# Side-chain edits in a minibinder for a bacterial sulfur carrier

The target was the bacterial molybdopterin synthase sulfur carrier subunit: MALSPTPTITVYLPGPLRAYSGGATQLVIPARTVRAALAHLEQSQAALYRNICDETGAVRRHLNIFVNADNMRDLSGVDTPLAAGDEVTIVPAVSGG

The starting design was an 86-residue minibinder: MSAEEVDRRLAAKLMADPAMRRLVYSLDPVIVSLMRKIFTKAIMENPEEEAVRKALEWLSVLLGGPPSEGLQEAVRRIFKELKAEM

The two are predicted to dock like this:
């Protein structure tokens, strides 16, 4: 139903991605799903978006996206619904453990 | 005990262990914040052994391979101590 306000969520960006957000560590955006969050970034933060998603719109394979404490791959992927105050974290894999 | 208190105690224990401290210092603060959320959830929602298993699985994803023996022992000790305080 389009009668409810779109939830406002926070996207957290690790250091390598901050180069594409003007140094911002977090972005507060309206989005009902991860897909909508990415679409918002495509419009508002195009350079950041191109470093998260490839030309087909798929999330790049070396990145994991967490919704709060859960990897979205363990939920509904990009169709994972978001609620107000949700925290979306972009996590590149790190070698060397 | 609240999630906030567990998180605060967890953060202190992460910095107290040399192997875990070394990992934390190598990570972006955004990733450390996520790690604390994941570990706190694991501790609060699961028995000790399963909480450890979930934490080690997450570390494997982060590191792109199995955590070192030292990191595994650190997680076990930290989670045992936290469970005892709850």
């Amino acid at each position: 139903m389009a009668l409810s306000p779109t939830p406002t969520i926070t996207v957290y960006l690790p250091g390598p991605l901050r180069a594409y957000s003007g140094g911002a560590t977090q972005l507060v955006i309206p989005a009902r799903t991860v897909r909508a969050a990415l679409a918002h970034l495509e419009q508002s933060q195009a350079a950041l978006y191109r470093n998260i998603c490839d030309e087909t719109g798929a999330v790049r394979r070396h990145l994991n996206i967490f919704v709060n404490a859960d990897n979205m791959r363990d939920l509904s992927g990009v169709d994972t619904p978001l609620a107000a105050g949700d925290e979306v974290t972009i996590v590149p894999a790190v070698s060397g453990g | 005990m609240s999630a906030e208190e567990v998180d605060r105690r967890l953060a202190a224990k992460l910095m107290a262990d040399p192997a875990m401290r070394r990992l934390v210092y190598s990570l972006d603060p955004v990733i450390v914040s996520l790690m604390r959320k994941i570990f706190t959830k694991a501790i609060m929602e699961n028995p000790e052994e399963e909480a450890v298993r979930k934490a080690l699985e997450w570390l494997s994803v982060l590191l792109g391979g199995p955590p070192s023996e030292g990191l595994q022992e650190a997680v076990r000790r930290i989670f045992k101590e936290l469970k005892a305080e709850m």

All structures and binding effects described here were computed, and none was measured.

The site spanned the target's strands and neighbouring loops. From binder helix 3, Val30 lay against target Tyr12 and Leu13, Ile31 against target Val91, Leu34 against target Phe66 and Thr89, and Ile38 against target Phe66 and Ala69. Binder Asp28, Lys37 and Lys41 formed salt bridges with target Arg18, Glu87 and Asp70, respectively. From binder helix 4, Trp58 met target Phe66, and Leu62 shared a backbone hydrogen bond with target Val94.

Each mutant was made from, and compared with, the best binder so far, called the parent.

## Mutant 1

Changing isoleucine 31 to valine, leucine 34 to isoleucine and isoleucine 38 to valine decreased predicted affinity. All three positions kept their partners, but binder Val30 lost contact with target Tyr12. Shorter or differently branched side chains may have seated helix 3 less snugly.

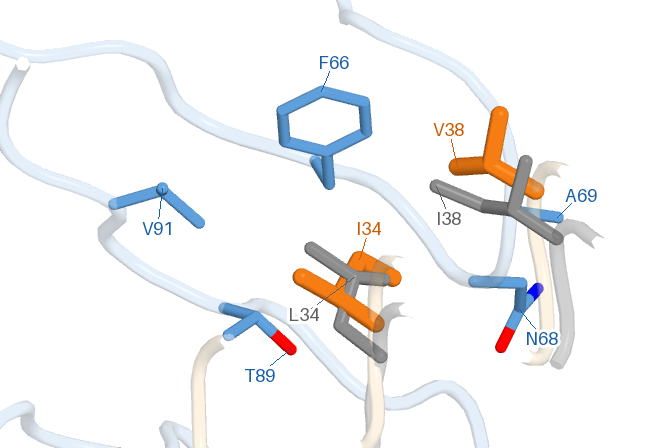
Leucine 34 to isoleucine and isoleucine 38 to valine near target Phe66 and Ala69, with old side chains gray, new ones orange and target residues blue. The close-ups each come from a single predicted structure, whose polar contacts are dashed; only those that persist from model to model count as bonds in the text.

## Mutant 2

Isoleucine 31 to threonine, leucine 34 to alanine and serine 68 to alanine gave a large predicted loss. The binder could no longer be placed reliably, perhaps because less nonpolar surface remained to cover target Val91 and Phe66. Binder Ser68 had made no lasting contact.

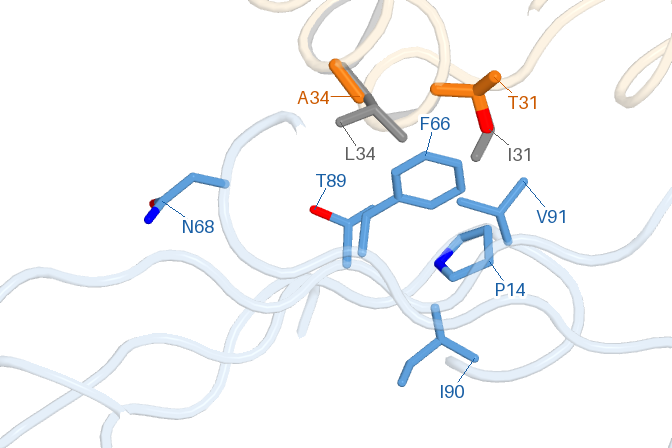
Leucine 34 to alanine and isoleucine 31 to threonine, overlaid on the parent's pose near target Phe66 and Val91.

## Mutant 3

With isoleucine 31 to lysine, leucine 62 to valine and proline 66 to asparagine, the mutant scored far below the parent. Its position on the target was uncertain. Burying a charge against target Val91 was a plausible cost, although the lysine was not tested alone.

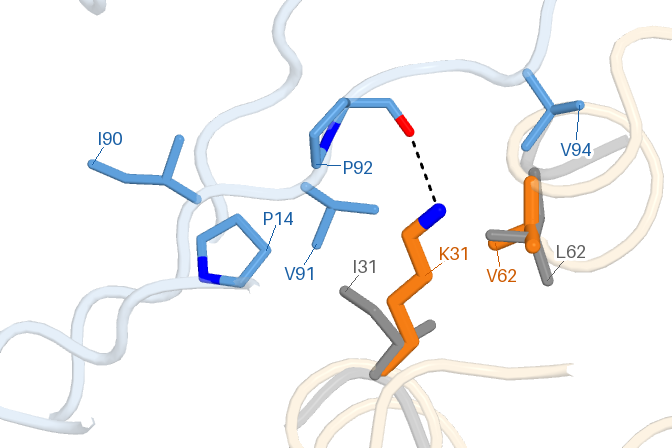
Isoleucine 31 to lysine and leucine 62 to valine, with target Val91 and Val94.

## Mutant 4

Valine 30 to phenylalanine with leucine 34 to serine was predicted to be strongly deleterious. No dependable complex emerged. The ring may have crowded target Tyr12 and Leu13, while small, polar serine offered target Phe66 little cover.

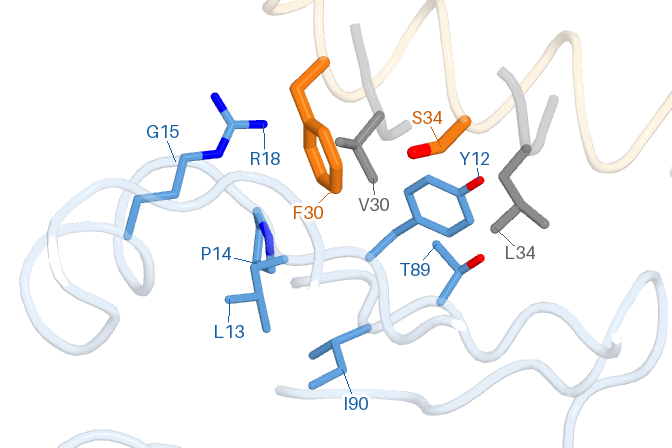
Valine 30 to phenylalanine and leucine 34 to serine, with target Tyr12, Leu13 and Thr89.

## Mutant 5

Predicted affinity decreased sharply with valine 30 to alanine and isoleucine 31 to lysine. The binding geometry was unresolved. Alanine presumably withdrew packing from target Tyr12 and Leu13, while lysine brought charge to a nonpolar patch.

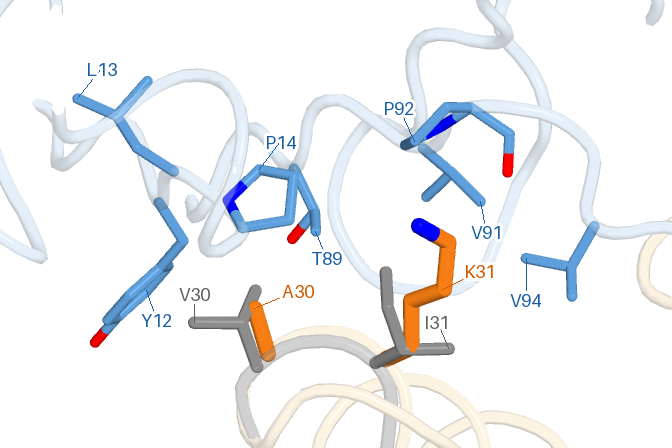
Valine 30 to alanine and isoleucine 31 to lysine, overlaid on the parent's pose near target Tyr12 and Val91.

## Mutant 6

The mutant carrying isoleucine 31 to phenylalanine and leucine 34 to tryptophan was predicted to bind far worse. It had no convincing placement. Both positions stayed hydrophobic, but two large aromatics a helical turn apart may not have fitted over target Val91 and Thr89.

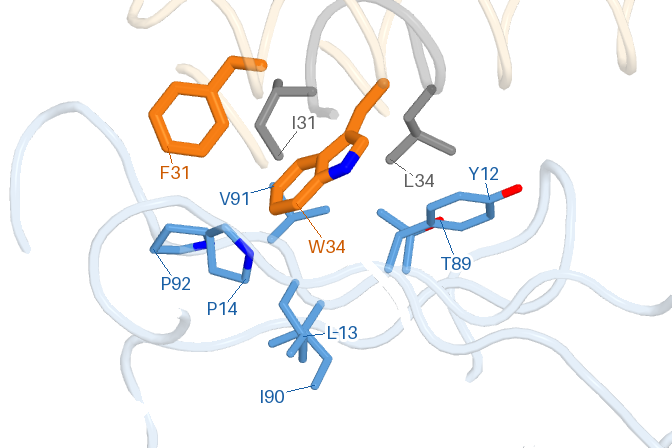
Leucine 34 to tryptophan and isoleucine 31 to phenylalanine, with target Thr89 and Val91.

## Mutant 7

A large predicted loss followed aspartate 28 to alanine, leucine 63 to lysine and serine 68 to proline. In the parent, loop residue Asp28 had touched target Pro14, hydrogen-bonded to the backbone of target Gly15 and paired with target Arg18. Alanine lacked the carboxylate, possibly explaining why no reliable complex was modelled.

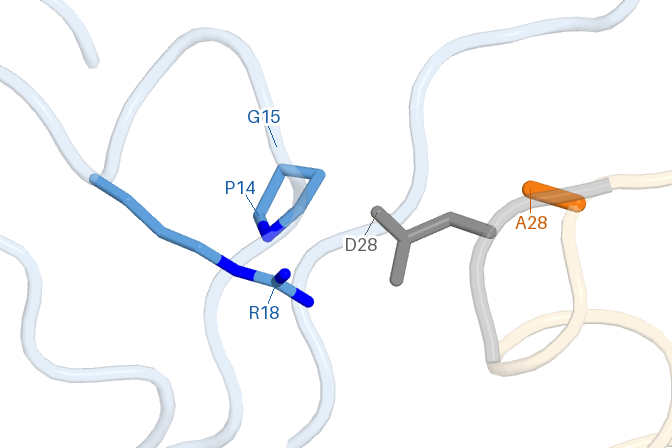
Aspartate 28 to alanine, with target Pro14, Gly15 and Arg18.

## Mutant 8

Valine 30 to isoleucine and leucine 62 to valine increased predicted affinity, and both were carried forward. Binder Ile30 still met target Tyr12 and Leu13, Val62 kept the backbone bond to target Val94, and binder Val61 now reached target Phe66. Fuller packing was a possible cause, though neither edit was isolated.

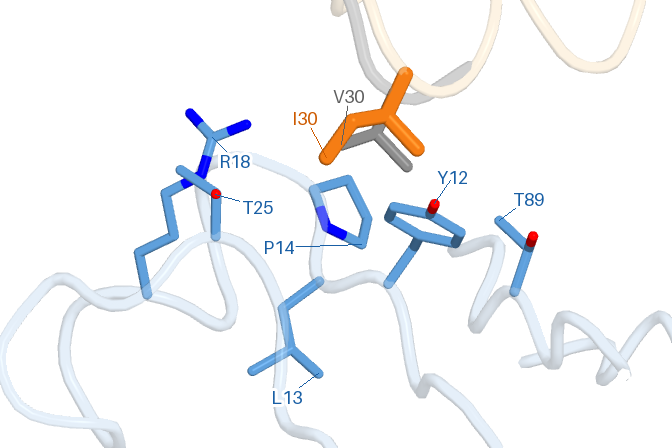
Valine 30 to isoleucine, with target Tyr12 and Leu13.

## Mutant 9

Leucine 34 to valine, lysine 41 to glycine and valine 62 to methionine together scored far below the new parent. The interface could not be modelled with confidence. Valine had less reach toward target Phe66, while glycine removed the charge facing target Asp70 and may have loosened helix 3.

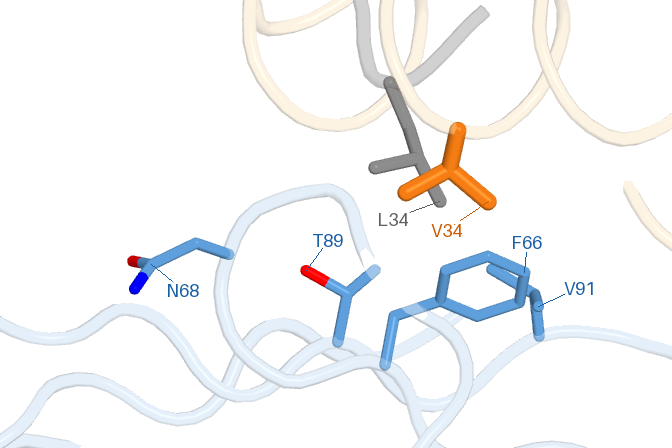
Leucine 34 to valine, with target Phe66 and Thr89.

## Mutant 10

Changing leucine 34 to isoleucine and isoleucine 38 to leucine greatly decreased predicted affinity. Although only the branching changed, the binder lost its well-defined placement. This suggested that shape mattered around target Phe66, beyond hydrophobicity alone.

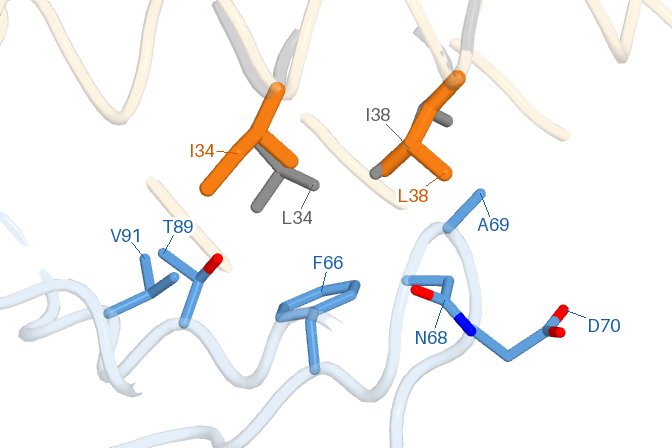
Leucine 34 to isoleucine and isoleucine 38 to leucine, overlaid on the parent's pose near target Phe66 and Ala69.

## Mutant 11

Isoleucine 31 to leucine, leucine 34 to glutamine and valine 61 to lysine were jointly predicted to be highly deleterious. No trustworthy arrangement emerged. Polar side chains had replaced two nonpolar neighbours of target Phe66, and leucine may have fitted target Pro14 and Val91 differently.

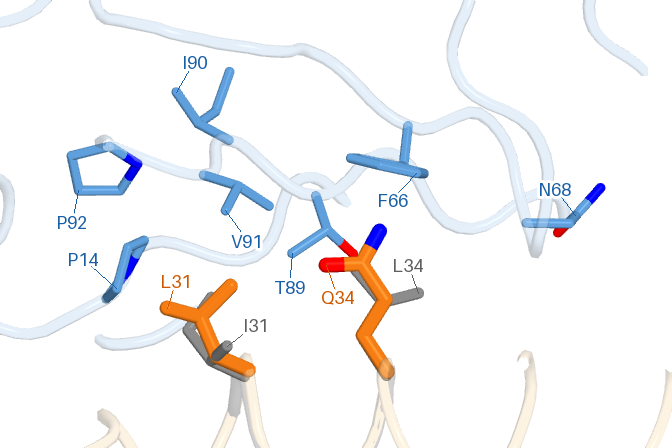
Isoleucine 31 to leucine and leucine 34 to glutamine, overlaid on the parent's pose near target Phe66 and Val91.

## Mutant 12

Isoleucine 30 to methionine and valine 62 to leucine produced a large predicted loss. Binder Met30 added contacts with target Pro14 and Thr89, and Leu62 added packing against target Val94. However, binder Asp28 and Ile31 lost target Pro14, and binder Val61 lost target Phe66. The longer side chains may have displaced their neighbours.

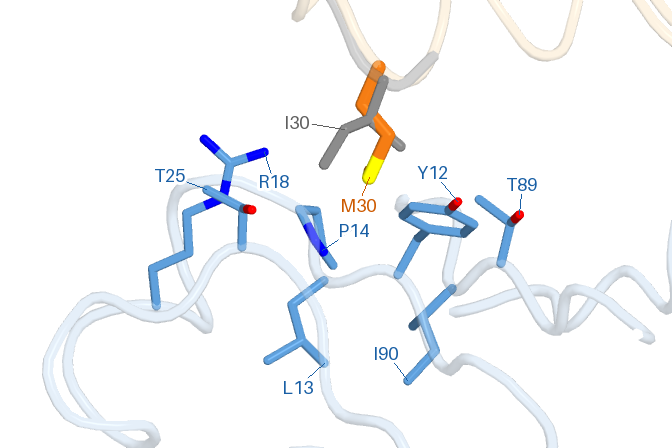
Isoleucine 30 to methionine, with target Tyr12, Pro14 and Thr89.

## Mutant 13

Leucine 34 to histidine with leucine 63 to phenylalanine was predicted to be roughly neutral, so the parent was kept. Binder His34 retained target Phe66 and Thr89, and Phe63 reached target Gly97. Binder Ile38 lost target Phe66, while Lys41 traded its salt bridge for contact with target Ala69. These shifts may have cancelled out.

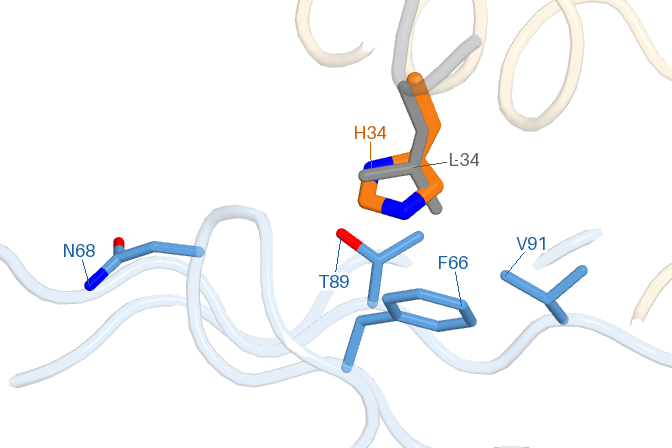
Leucine 34 to histidine, with target Phe66 and Thr89.

## Mutant 14

With alanine 55 to glycine, tryptophan 58 to tyrosine and glycine 65 to lysine, the mutant was predicted to bind far better and became the parent. Binder Tyr58 stayed against target Phe66, while positions 55 and 65 had no persistent partners. Binder Ile30 gained target Pro14, but binder Glu57 approached the like-charged target Asp74. The smaller ring may have allowed closer seating, though the contacts did not explain so large a change.

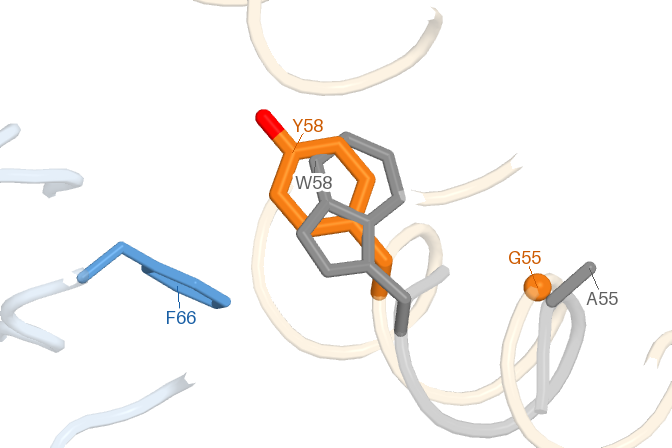
Tryptophan 58 to tyrosine and alanine 55 to glycine, with target Phe66.

## Mutant 15

Isoleucine 38 to valine, glutamate 57 to alanine and alanine 74 to glycine gave a predicted gain, and all were retained. Binder Val38 kept target Phe66 and Ala69, and binder Lys41 now also touched that alanine. Removing the negative charge near target Asp74 plausibly relieved repulsion, although that edit was not tested separately. Binder position 74, in helix 5, made no consistent contact.

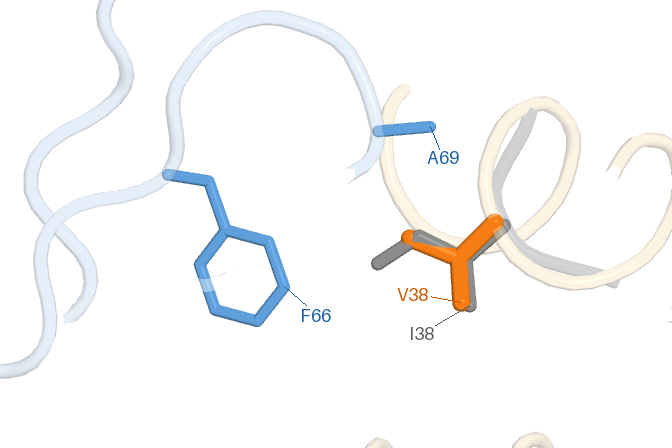
Isoleucine 38 to valine, with target Phe66 and Ala69.

## Mutant 16

The combination of leucine 34 to tryptophan, valine 61 to phenylalanine and valine 62 to tyrosine scored below the parent. Binder Trp34 exchanged target Thr89 for Val91, Phe61 added target Val91 and Ala93, and Tyr62 leaned against target Val94. Binder Ile30 lost target Pro14, suggesting that the added bulk shifted helix 3.

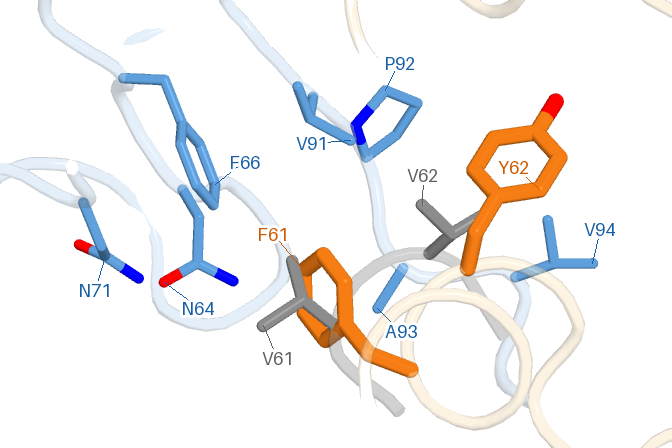
Valine 61 to phenylalanine and valine 62 to tyrosine, with target Asn64, Val91 and Val94.

## Mutant 17

Aspartate 28 to methionine, valine 38 to tyrosine and valine 61 to serine decreased predicted affinity steeply. The binder's orientation became uncertain. Methionine could not form a salt bridge with target Arg18, tyrosine may have crowded target Phe66 and Ala69, and serine offered target Asn64 less surface.

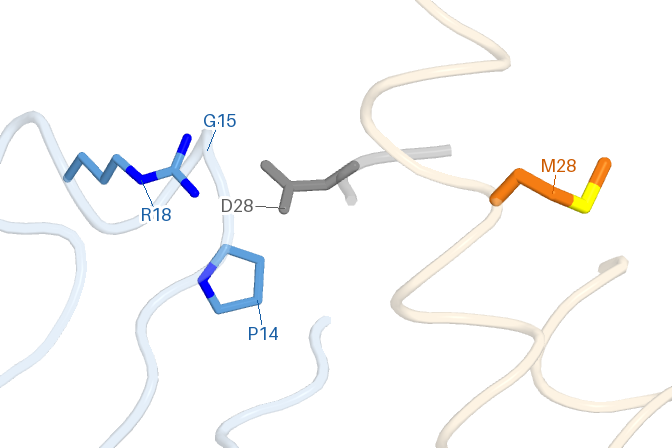
Aspartate 28 to methionine, overlaid on the parent's pose near target Gly15 and Arg18.

## Mutant 18

Serine 33 to arginine, lysine 83 to tyrosine and alanine 84 to glycine left predicted affinity about unchanged and were not kept. Unlike serine, binder Arg33 touched target Tyr12 and paired with target Glu87. The cost of ordering and desolvating arginine may have offset these contacts. Neither helix 5 position engaged the target.

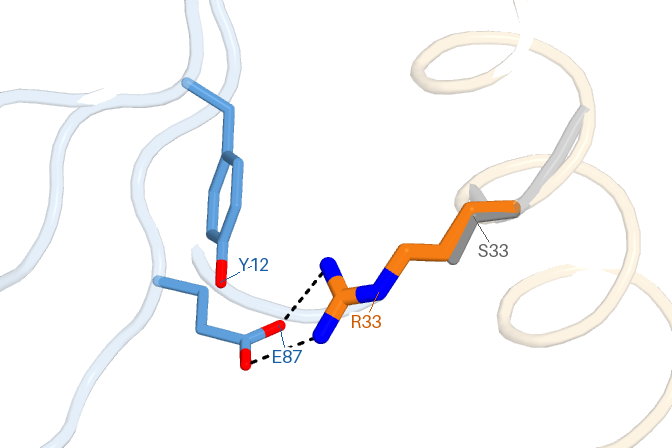
Serine 33 to arginine, with target Tyr12 and Glu87.

## Mutant 19

After aspartate 28 to proline, isoleucine 30 to valine and leucine 63 to methionine, the design was predicted to bind much worse. No clear binding mode remained. Losing the polar links to target Gly15 and Arg18 was a likely contributor, since valine had supported an interface in the starting design and binder Leu63 had only grazed the target.

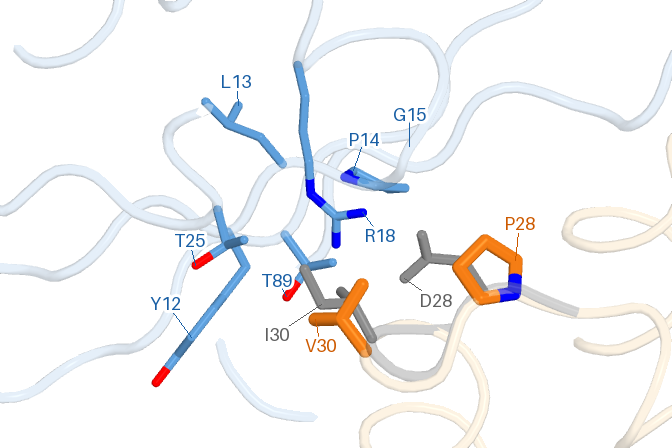
Isoleucine 30 to valine and aspartate 28 to proline, overlaid on the parent's pose near target Tyr12, Pro14 and Arg18.

## What the target wants from a binder

Mutant 15, which also carried the edits of mutants 8 and 14, was the best design and was predicted to bind far better than the start.

Its sequence was: MSAEEVDRRLAAKLMADPAMRRLVYSLDPIIVSLMRKVFTKAIMENPEEEAVRKGLAYLSVVLGKPPSEGLQEGVRRIFKELKAEM

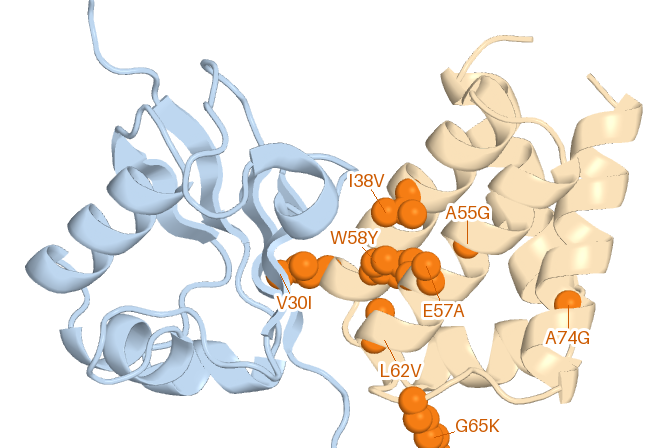
The final complex, with the target pale blue, the binder pale orange and side chains that differ from the start as orange spheres.

The predictions favored a closely fitted aliphatic face on binder helix 3: Ile30 against target Tyr12, Leu13 and Pro14, Ile31 against target Pro14 and Val91, and Leu34 and Val38 around target Phe66. On helix 4, they favored Tyr58 beside target Phe66, Val61 against target Asn64, and Val62 bonded through its backbone to target Val94. In the final model, binder Lys65 also touched target Gly97.

Around this core, the favored design matched charges, with binder Asp28, Lys37 and Lys41 facing target Arg18, Glu87 and Asp70, and no acid at binder position 57 to oppose target Asp74.

The predictions disfavored mutants that replaced binder Asp28 or Ile31, shrank or rebranched Leu34, or added several bulky rings to the interface. Histidine at position 34 was tolerated in one combination. Because edits always came in groups, these preferences for individual positions remained inferences, but overall the predictions favored fit and charge matching over extra contacts.